Designing an antibody Fv against a Sulfuricurvum endonuclease

The surface this antibody covers on the Sulfuricurvum endonuclease consists mainly of a C-terminal helix, the chain end just beyond it, and a neighbouring strand. It offers a mixture of nonpolar patches, charged side chains and accessible backbone. All structures and binding effects described here come from computation, and none has been measured at the bench.

Target sequence: MKSSEKAYTLYILKCSDDTYYTGIAVDIEKRLNEHNTSEKGAKYTRSRRPVILMYSETCTDKSTALKRELAIKRMKRAQKEALWTCG

Starting antibody: VH: EVQLVQSGAEVKKPGASVKVSCKASGYTFTDHPMHWVRQAPGQGLEWIGGILPKYGIPYYRRKFQGRVTMTADTSTSTVYMELSSLRSEDTAVYYCARLRVIESRGSFFFDYWGQGTLVTVSS VL: DVQVTQSPSSLSASVGDRVTITCRSSQSLSSILARNYFSWYLHKPGKAPQLLIYDVSTRASGVPDRFSGSGSGTDFTLTISSLQPEDFATYYCLQRSVGQRTFGQGTKVEIK

Structure prediction before any mutation:
Amino acid sequence: MKSSEKAYTLYILKCSDDTYYTGIAVDIEKRLNEHNTSEKGAKYTRSRRPVILMYSETCTDKSTALKRELAIKRMKRAQKEALWTCG
Amino acid sequence: EVQLVQSGAEVKKPGASVKVSCKASGYTFTDHPMHWVRQAPGQGLEWIGGILPKYGIPYYRRKFQGRVTMTADTSTSTVYMELSSLRSEDTAVYYCARLRVIESRGSFFFDYWGQGTLVTVSS
Amino acid sequence: DVQVTQSPSSLSASVGDRVTITCRSSQSLSSILARNYFSWYLHKPGKAPQLLIYDVSTRASGVPDRFSGSGSGTDFTLTISSLQPEDFATYYCLQRSVGQRTFGQGTKVEIK
Repeated sequence: MKSSEKAYTLYILKCSDDTYYTGIAVDIEKRLNEHNTSEKGAKYTRSRRPVILMYSETCTDKSTALKRELAIKRMKRAQKEALWTCG
Repeated sequence: EVQLVQSGAEVKKPGASVKVSCKASGYTFTDHPMHWVRQAPGQGLEWIGGILPKYGIPYYRRKFQGRVTMTADTSTSTVYMELSSLRSEDTAVYYCARLRVIESRGSFFFDYWGQGTLVTVSS
Repeated sequence: DVQVTQSPSSLSASVGDRVTITCRSSQSLSSILARNYFSWYLHKPGKAPQLLIYDVSTRASGVPDRFSGSGSGTDFTLTISSLQPEDFATYYCLQRSVGQRTFGQGTKVEIK
């Protein structure tokens, strides 16, 4: 009867201008579609379509996902690219 | 055609270091990460880490942190893996493997492998 | 660390048999994450490992139709629909998670 706490996916997108966007979502498939096709997408990505999923990781709850998102946003470009190519 | 050619077999004593090379040809070296995987006798495959040659940034499995160093030399299209403080359980065949990245699909997999380098650690 | 348990550890089968190998992950994956992070490899003695399946179910170039992959969540399978003599080998799954790439312990397939 009680809902399970939802897991959040932290993700990194590559935008059409070769920049990266970091976000979190419960349903990454739906969110990716919103980024590419919907007015519900982020302002940043709406002007930089198409966007491609490069990296994702599962977080146990929203608080953990938000902390991770902030940490990734502070990374240099090379550090981000190493996340999906070397880790 | 893509080829990954590794250095020859090594015999080492405990406490020593070994440096294995992997020379790549047939593709743009900086476009693809290179990883290392080993297999000890009677054991399965074990991932060690990878390096992105474009930036020279390595990433190591935690078990090997502090004992492994990976470097890339873009002028010779060669990746090196050095393992220090060798123990008998480090006896294994060491493989380099290219990570293929298909950005349009978000796909990541090891498509080409080196022939393997046997490292034997014995007293 | 994510644990990946592969079963069985070994099997013997006859030419023409259907063979199924299973990997079970300690971490559940959505289908989009599994697509990015899950692959199967074949390894024969004295040779380098060889890619069979990537993105859970996509056959690599040159891999025969008798090999197929499937799965989601925690359970992933490799199926050989009609075993051939050249299919004796050890098979490994590979899964990625944060900071780790983890092989299953392997399944040795022997032909009777």

Numbering runs sequentially along each chain. Antibody residues are marked heavy or light, and unmarked residues belong to the target. At the outset, the heavy chain covers the helix from A78 to C86, while the light chain reaches the strand from L53 to E57, and both meet the terminal G87. Each mutant is built on and compared with the incumbent, the best design so far.

1. Heavy Y59→F with light R96→F gives a predicted loss. In the incumbent, heavy Y59 rests against C86 and G87, while light R96 lies on Y55 and hydrogen-bonds to the backbone of L83 and G87. Phenylalanine removes the polar groups at both positions, but the mutant cannot be placed reliably on the target, and neither substitution can be blamed alone.

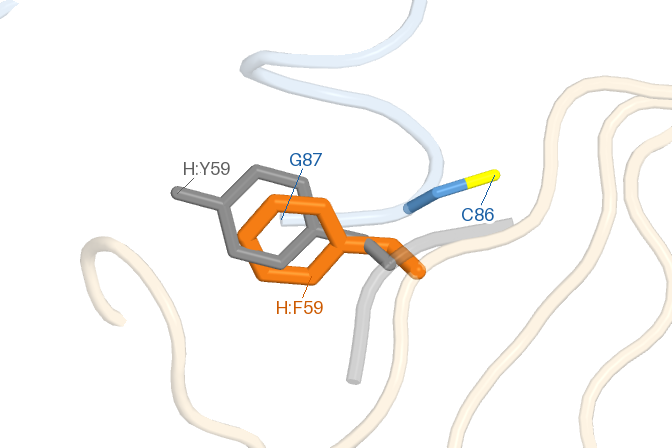
Heavy Y59→F is shown near C86 and G87, with the old side chain gray, the new one orange and target residues blue. Dashes in these pictures mark polar contacts in a single prediction; a bond that most other predictions lack is treated as absent in the text.

2. Light R101→L is predicted to weaken binding greatly. The arginine hydrogen-bonds to the backbone of G87, which a leucine side chain cannot do. No dependable model of the new complex emerges, though losing a positive donor at the chain end is a plausible cause.

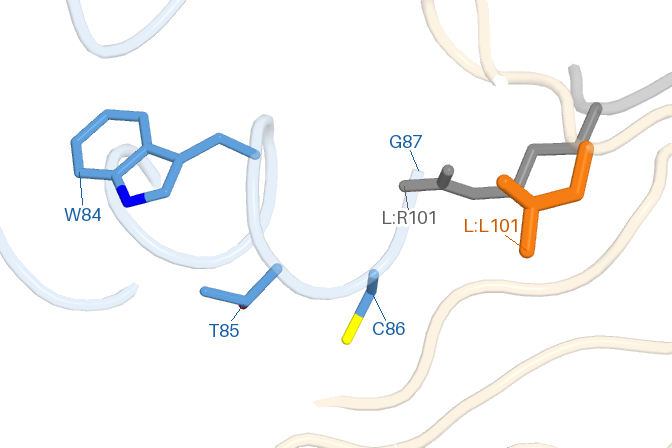
Light R101→L is shown beside W84, T85, C86 and G87.

3. Light S30→T leaves predicted binding about the same. Serine grazes I28, threonine grazes E29, and light L33 picks up a contact with Y55. Exchanging these small hydroxyl side chains at the rim seems to matter little, and the incumbent stays.

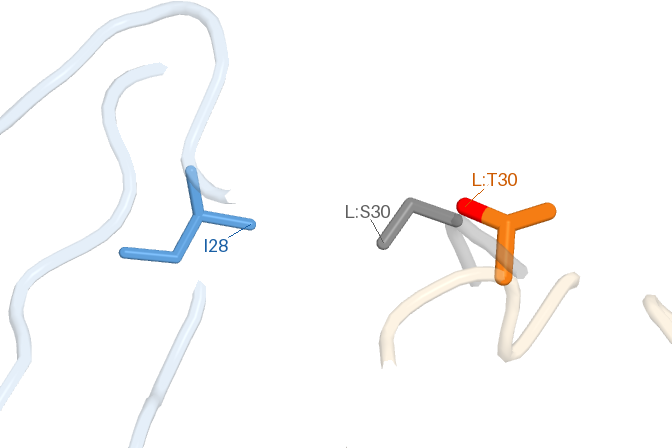
Light S30→T is shown near I28.

4. Heavy Y59→L with light Q27→N makes no appreciable difference to predicted binding. The leucine keeps the contact with C86 and trades G87 for A82, while framework residue heavy W47 now meets G87. Light position 27 has no consistent contact either way. Nonpolar bulk may be enough at heavy position 59, but neither substitution is kept.

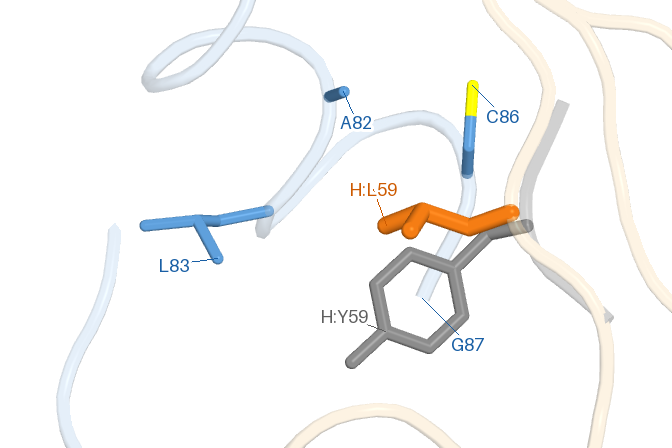
Heavy Y59→L is shown with A82, L83, C86 and G87.

5. Light Q27→L with light R101→D produces a predicted loss. Light Q27 has no stable contact to give up, whereas aspartate removes the donor to G87 and reverses the charge. That makes light R101→D the likelier cause, although the mutant's binding geometry is too uncertain to confirm it.

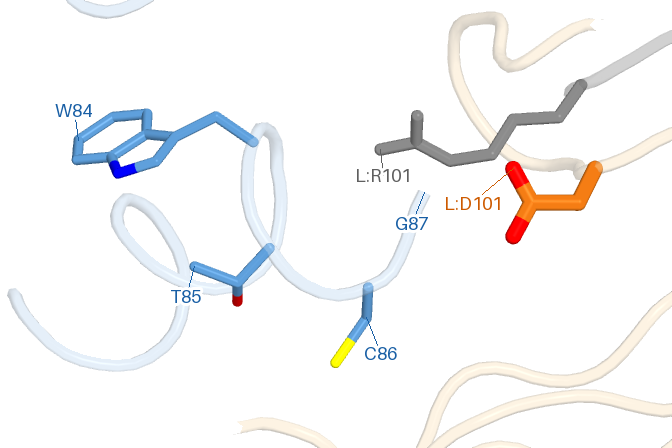
Light R101→D is shown beside W84, T85, C86 and G87.

6. Heavy G50→Y brings a large predicted loss. The glycine sits just within reach of C86, so there may be no room for an aromatic ring. Crowding remains an inference, because the mutant has no trustworthy modelled placement.

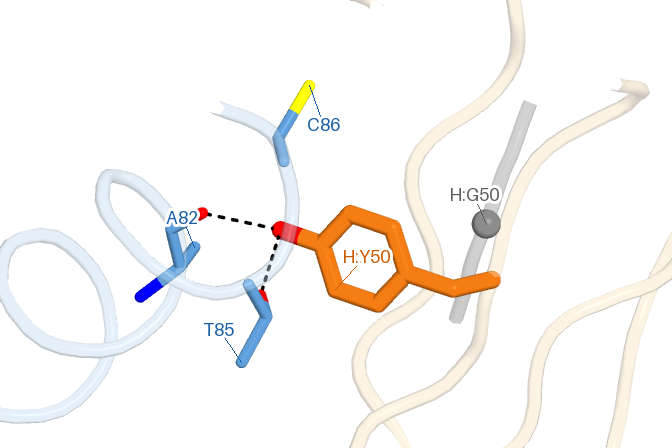
Heavy G50→Y is shown near A82, T85 and C86.

7. Heavy L52→N with light Y37→R is predicted to strengthen binding. Light Y37 has no lasting target contact, but the arginine hydrogen-bonds to both the backbone and side chain of S56, plausibly thanks to its reach and multiple donors. At heavy position 52, packing against E81 gives way to glancing contacts with E81, T85 and C86. Elsewhere, heavy W47 meets G87 and light L33 meets I28, while heavy I57 leaves A82 and light R96 loses its backbone bonds to L83 and G87. The substitutions share the credit, and both enter the incumbent.

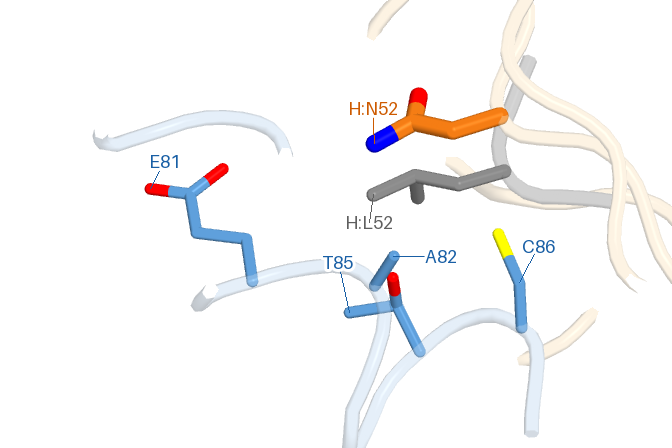
Heavy L52→N is shown with E81, A82, T85 and C86.

8. Light R37→Q with light V98→Y is predicted to weaken binding. The shorter glutamine only brushes S56 and loses the hydrogen bonds, while tyrosine lies against E57 as valine does. This supports a role for the S56 bonds, though the bulkier tyrosine could also contribute.

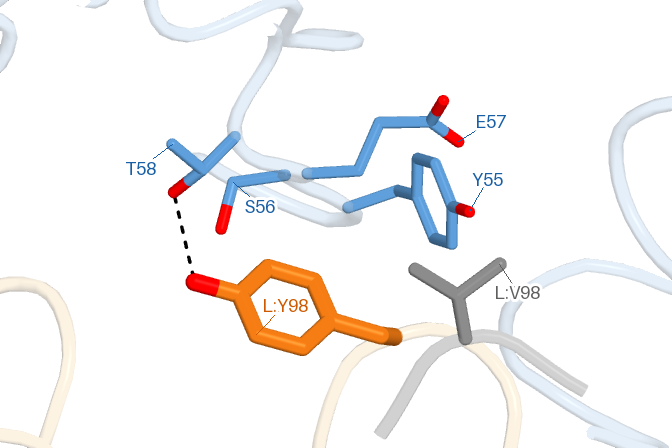
Light V98→Y is shown along Y55, S56, E57 and T58.

9. Heavy N52→S with heavy L99→Y results in a predicted loss. Serine stays marginally in touch with T85 and C86 but no longer reaches E81, and tyrosine takes over leucine's contact with T85. Light V98 gains Y55, but heavy W47 comes off G87 and heavy Y55 stops packing against E81. These indirect losses may explain the result, and either substitution could cause them.

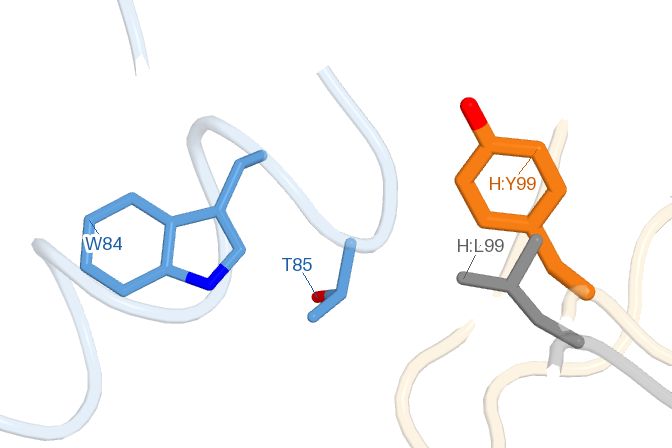
Heavy L99→Y is shown beside W84 and T85.

10. Heavy G106→P with light V98→P yields a predicted gain. Where glycine skims I52, L53 and M54, heavy P106 settles against M54, and light P98 covers Y55 as well as E57. Proline offers a compact nonpolar ring and restricts loop motion, both of which may suit this strand. Heavy E103 also loses a potentially repulsive approach to D18, although heavy F108 leaves M54 and light R101 drops a backbone bond to W84. Both prolines are carried forward, with their separate contributions unknown.

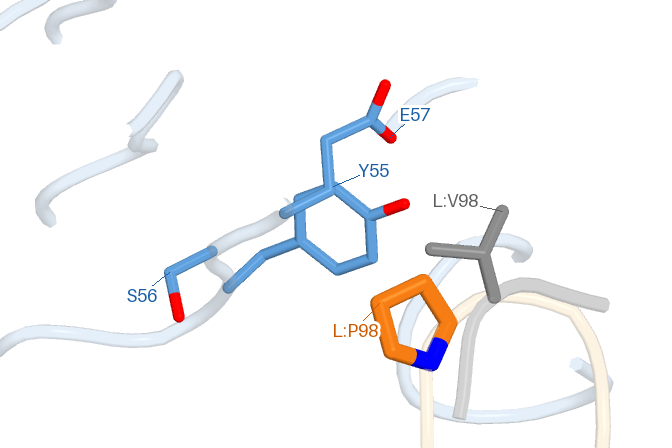
Light V98→P is shown along Y55, S56 and E57.

11. Heavy P33→Q with light G99→Q causes a large predicted loss. Heavy Q33 keeps the packing against T85 and adds a hydrogen bond, while light position 99 still only grazes G87. The light chain gains contacts with E29, L32 and W84, but heavy H35 loses its bond to the T85 backbone, heavy W47 leaves G87 and heavy I57 leaves A78. The new interactions apparently cannot make up for a disturbed hold on the helix.

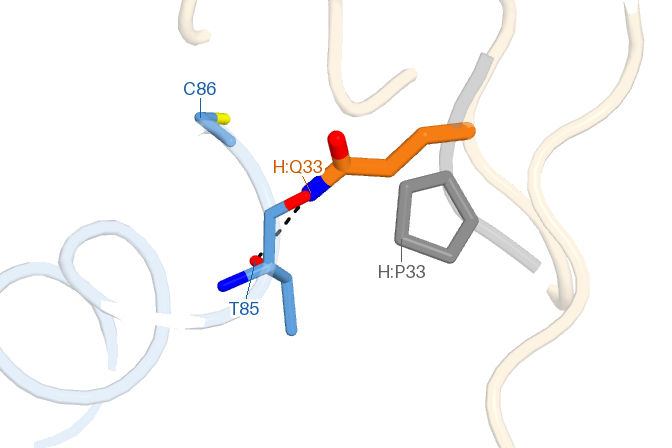
Heavy P33→Q is shown near T85 and C86.

12. Heavy P58→A is predicted to strengthen binding. Neither residue makes a consistent target contact, but the neighbours change: heavy I57 gains A82, and heavy Y59 gains A82 and L83, while heavy Y55 loses its hydrogen bond to E81. Removing the proline probably lets CDR-H2 fit the helix more closely. This mutant becomes the incumbent.

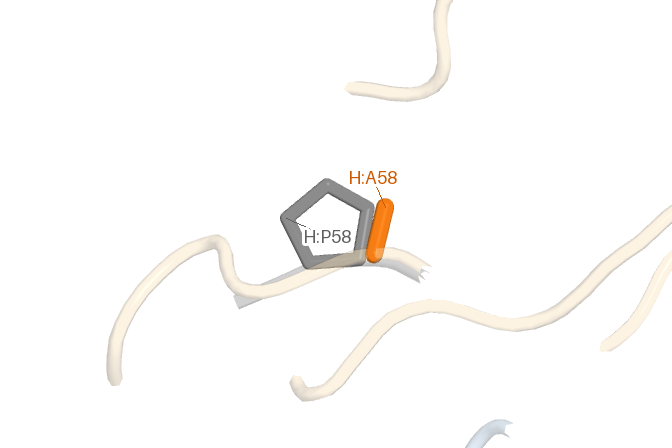
Heavy P58→A is shown with no target residue close enough to draw.

13. Heavy H35→E with heavy I51→N leads to a large predicted loss. Histidine bonds to the T85 backbone and rests against C86, whereas glutamate scarcely reaches T85. Heavy position 51 loses its faint contact with C86. The antibody shifts, gaining contacts at E81 and C86 but pulling heavy P33, heavy W47 and heavy I57 off T85, G87 and A78, respectively. A carboxylate may suit the helix end poorly, and the asparagine might also unsettle its own loop.

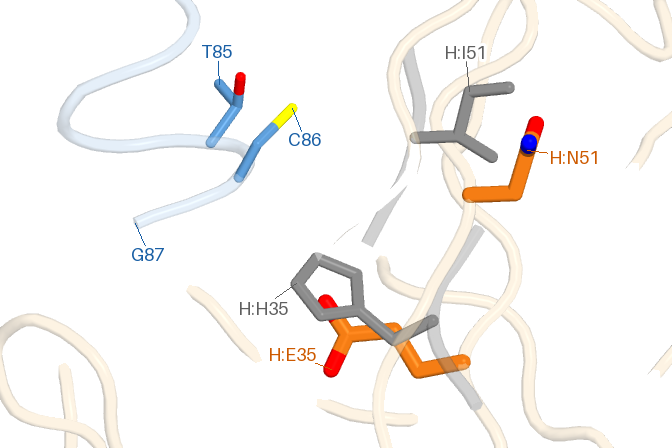
Heavy H35→E and heavy I51→N are shown with T85, C86 and G87.

14. Heavy I57→F with heavy P106→R is predicted to weaken binding sharply. Phenylalanine contacts A78, Q79 and A82 just as isoleucine does, and arginine keeps M54 while adding I52. The contacts do not explain this result, though extra bulk or lost loop rigidity might.

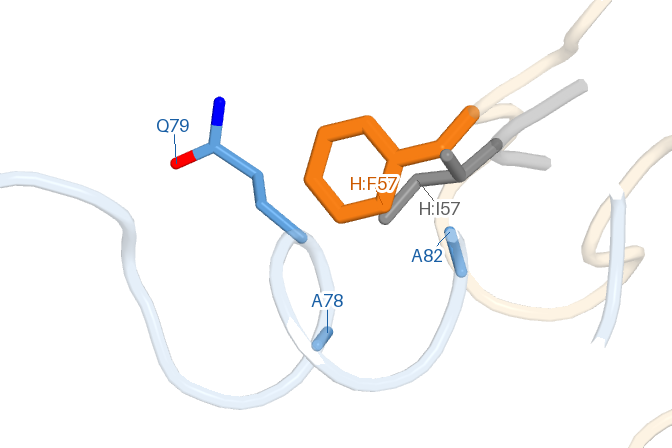
Heavy I57→F is shown against A78, Q79 and A82.

15. Light S30→K with light R101→L gives a large predicted loss. In this incumbent, light S30 hydrogen-bonds to E29 and light R101 to the backbone of W84 and G87. The lysine finds no stable partner, and the leucine merely brushes G87. The antibody moves, picking up contacts at L53, S56 and T85 while heavy I57 leaves Q79 and A82 and heavy Y59 leaves L83. Given mutant 2, light R101→L probably accounts for much of the damage.

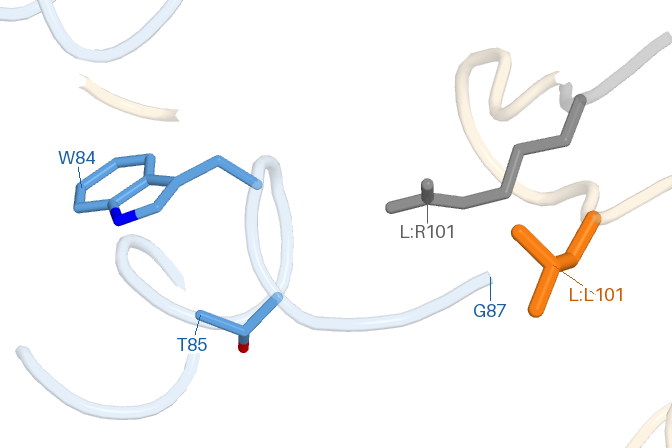
Light R101→L is shown beside W84, T85 and G87.

The best design overall is mutant 12, carrying heavy L52→N, heavy P58→A, heavy G106→P, light Y37→R and light V98→P. It represents a large predicted gain over the start, and its interface is modelled with confidence.

Final antibody: VH: EVQLVQSGAEVKKPGASVKVSCKASGYTFTDHPMHWVRQAPGQGLEWIGGINPKYGIAYYRRKFQGRVTMTADTSTSTVYMELSSLRSEDTAVYYCARLRVIESRPSFFFDYWGQGTLVTVSS VL: DVQVTQSPSSLSASVGDRVTITCRSSQSLSSILARNRFSWYLHKPGKAPQLLIYDVSTRASGVPDRFSGSGSGTDFTLTISSLQPEDFATYYCLQRSPGQRTFGQGTKVEIK

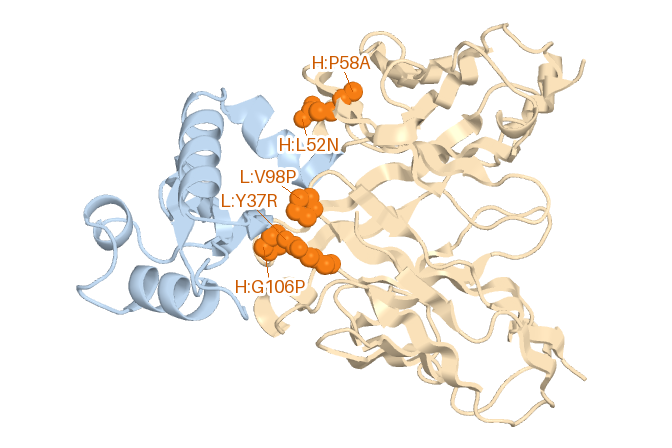
The whole final complex shows the target in pale blue and the antibody in pale orange, with side chains that differ from the start as orange spheres.

Against this target, the predictions favor hydrogen bonds to the backbone at the helix end: light R101 to W84 and G87, and heavy H35 to T85. Around them they favor close nonpolar packing, with heavy P33 and heavy L99 on T85, heavy F108 on W84, and heavy I57 and heavy Y59 along the helix. Leucine appears tolerable at heavy position 59, and alanine is preferred to proline at heavy position 58.

Along the strand, the favored design has a long donor, light R37, reaching S56, and compact prolines at heavy position 106 and light position 98 covering M54, Y55 and E57. Each arrives as part of a pair, so its individual value is less certain. A salt bridge from heavy E103 to K14 is also retained, though never tested.

The predictions argue most directly against leucine at light position 101 and a bulky ring at heavy position 50. Paired substitutions also counsel against acidic residues at heavy position 35 or light position 101, and against enlarging side chains that already fit the helix.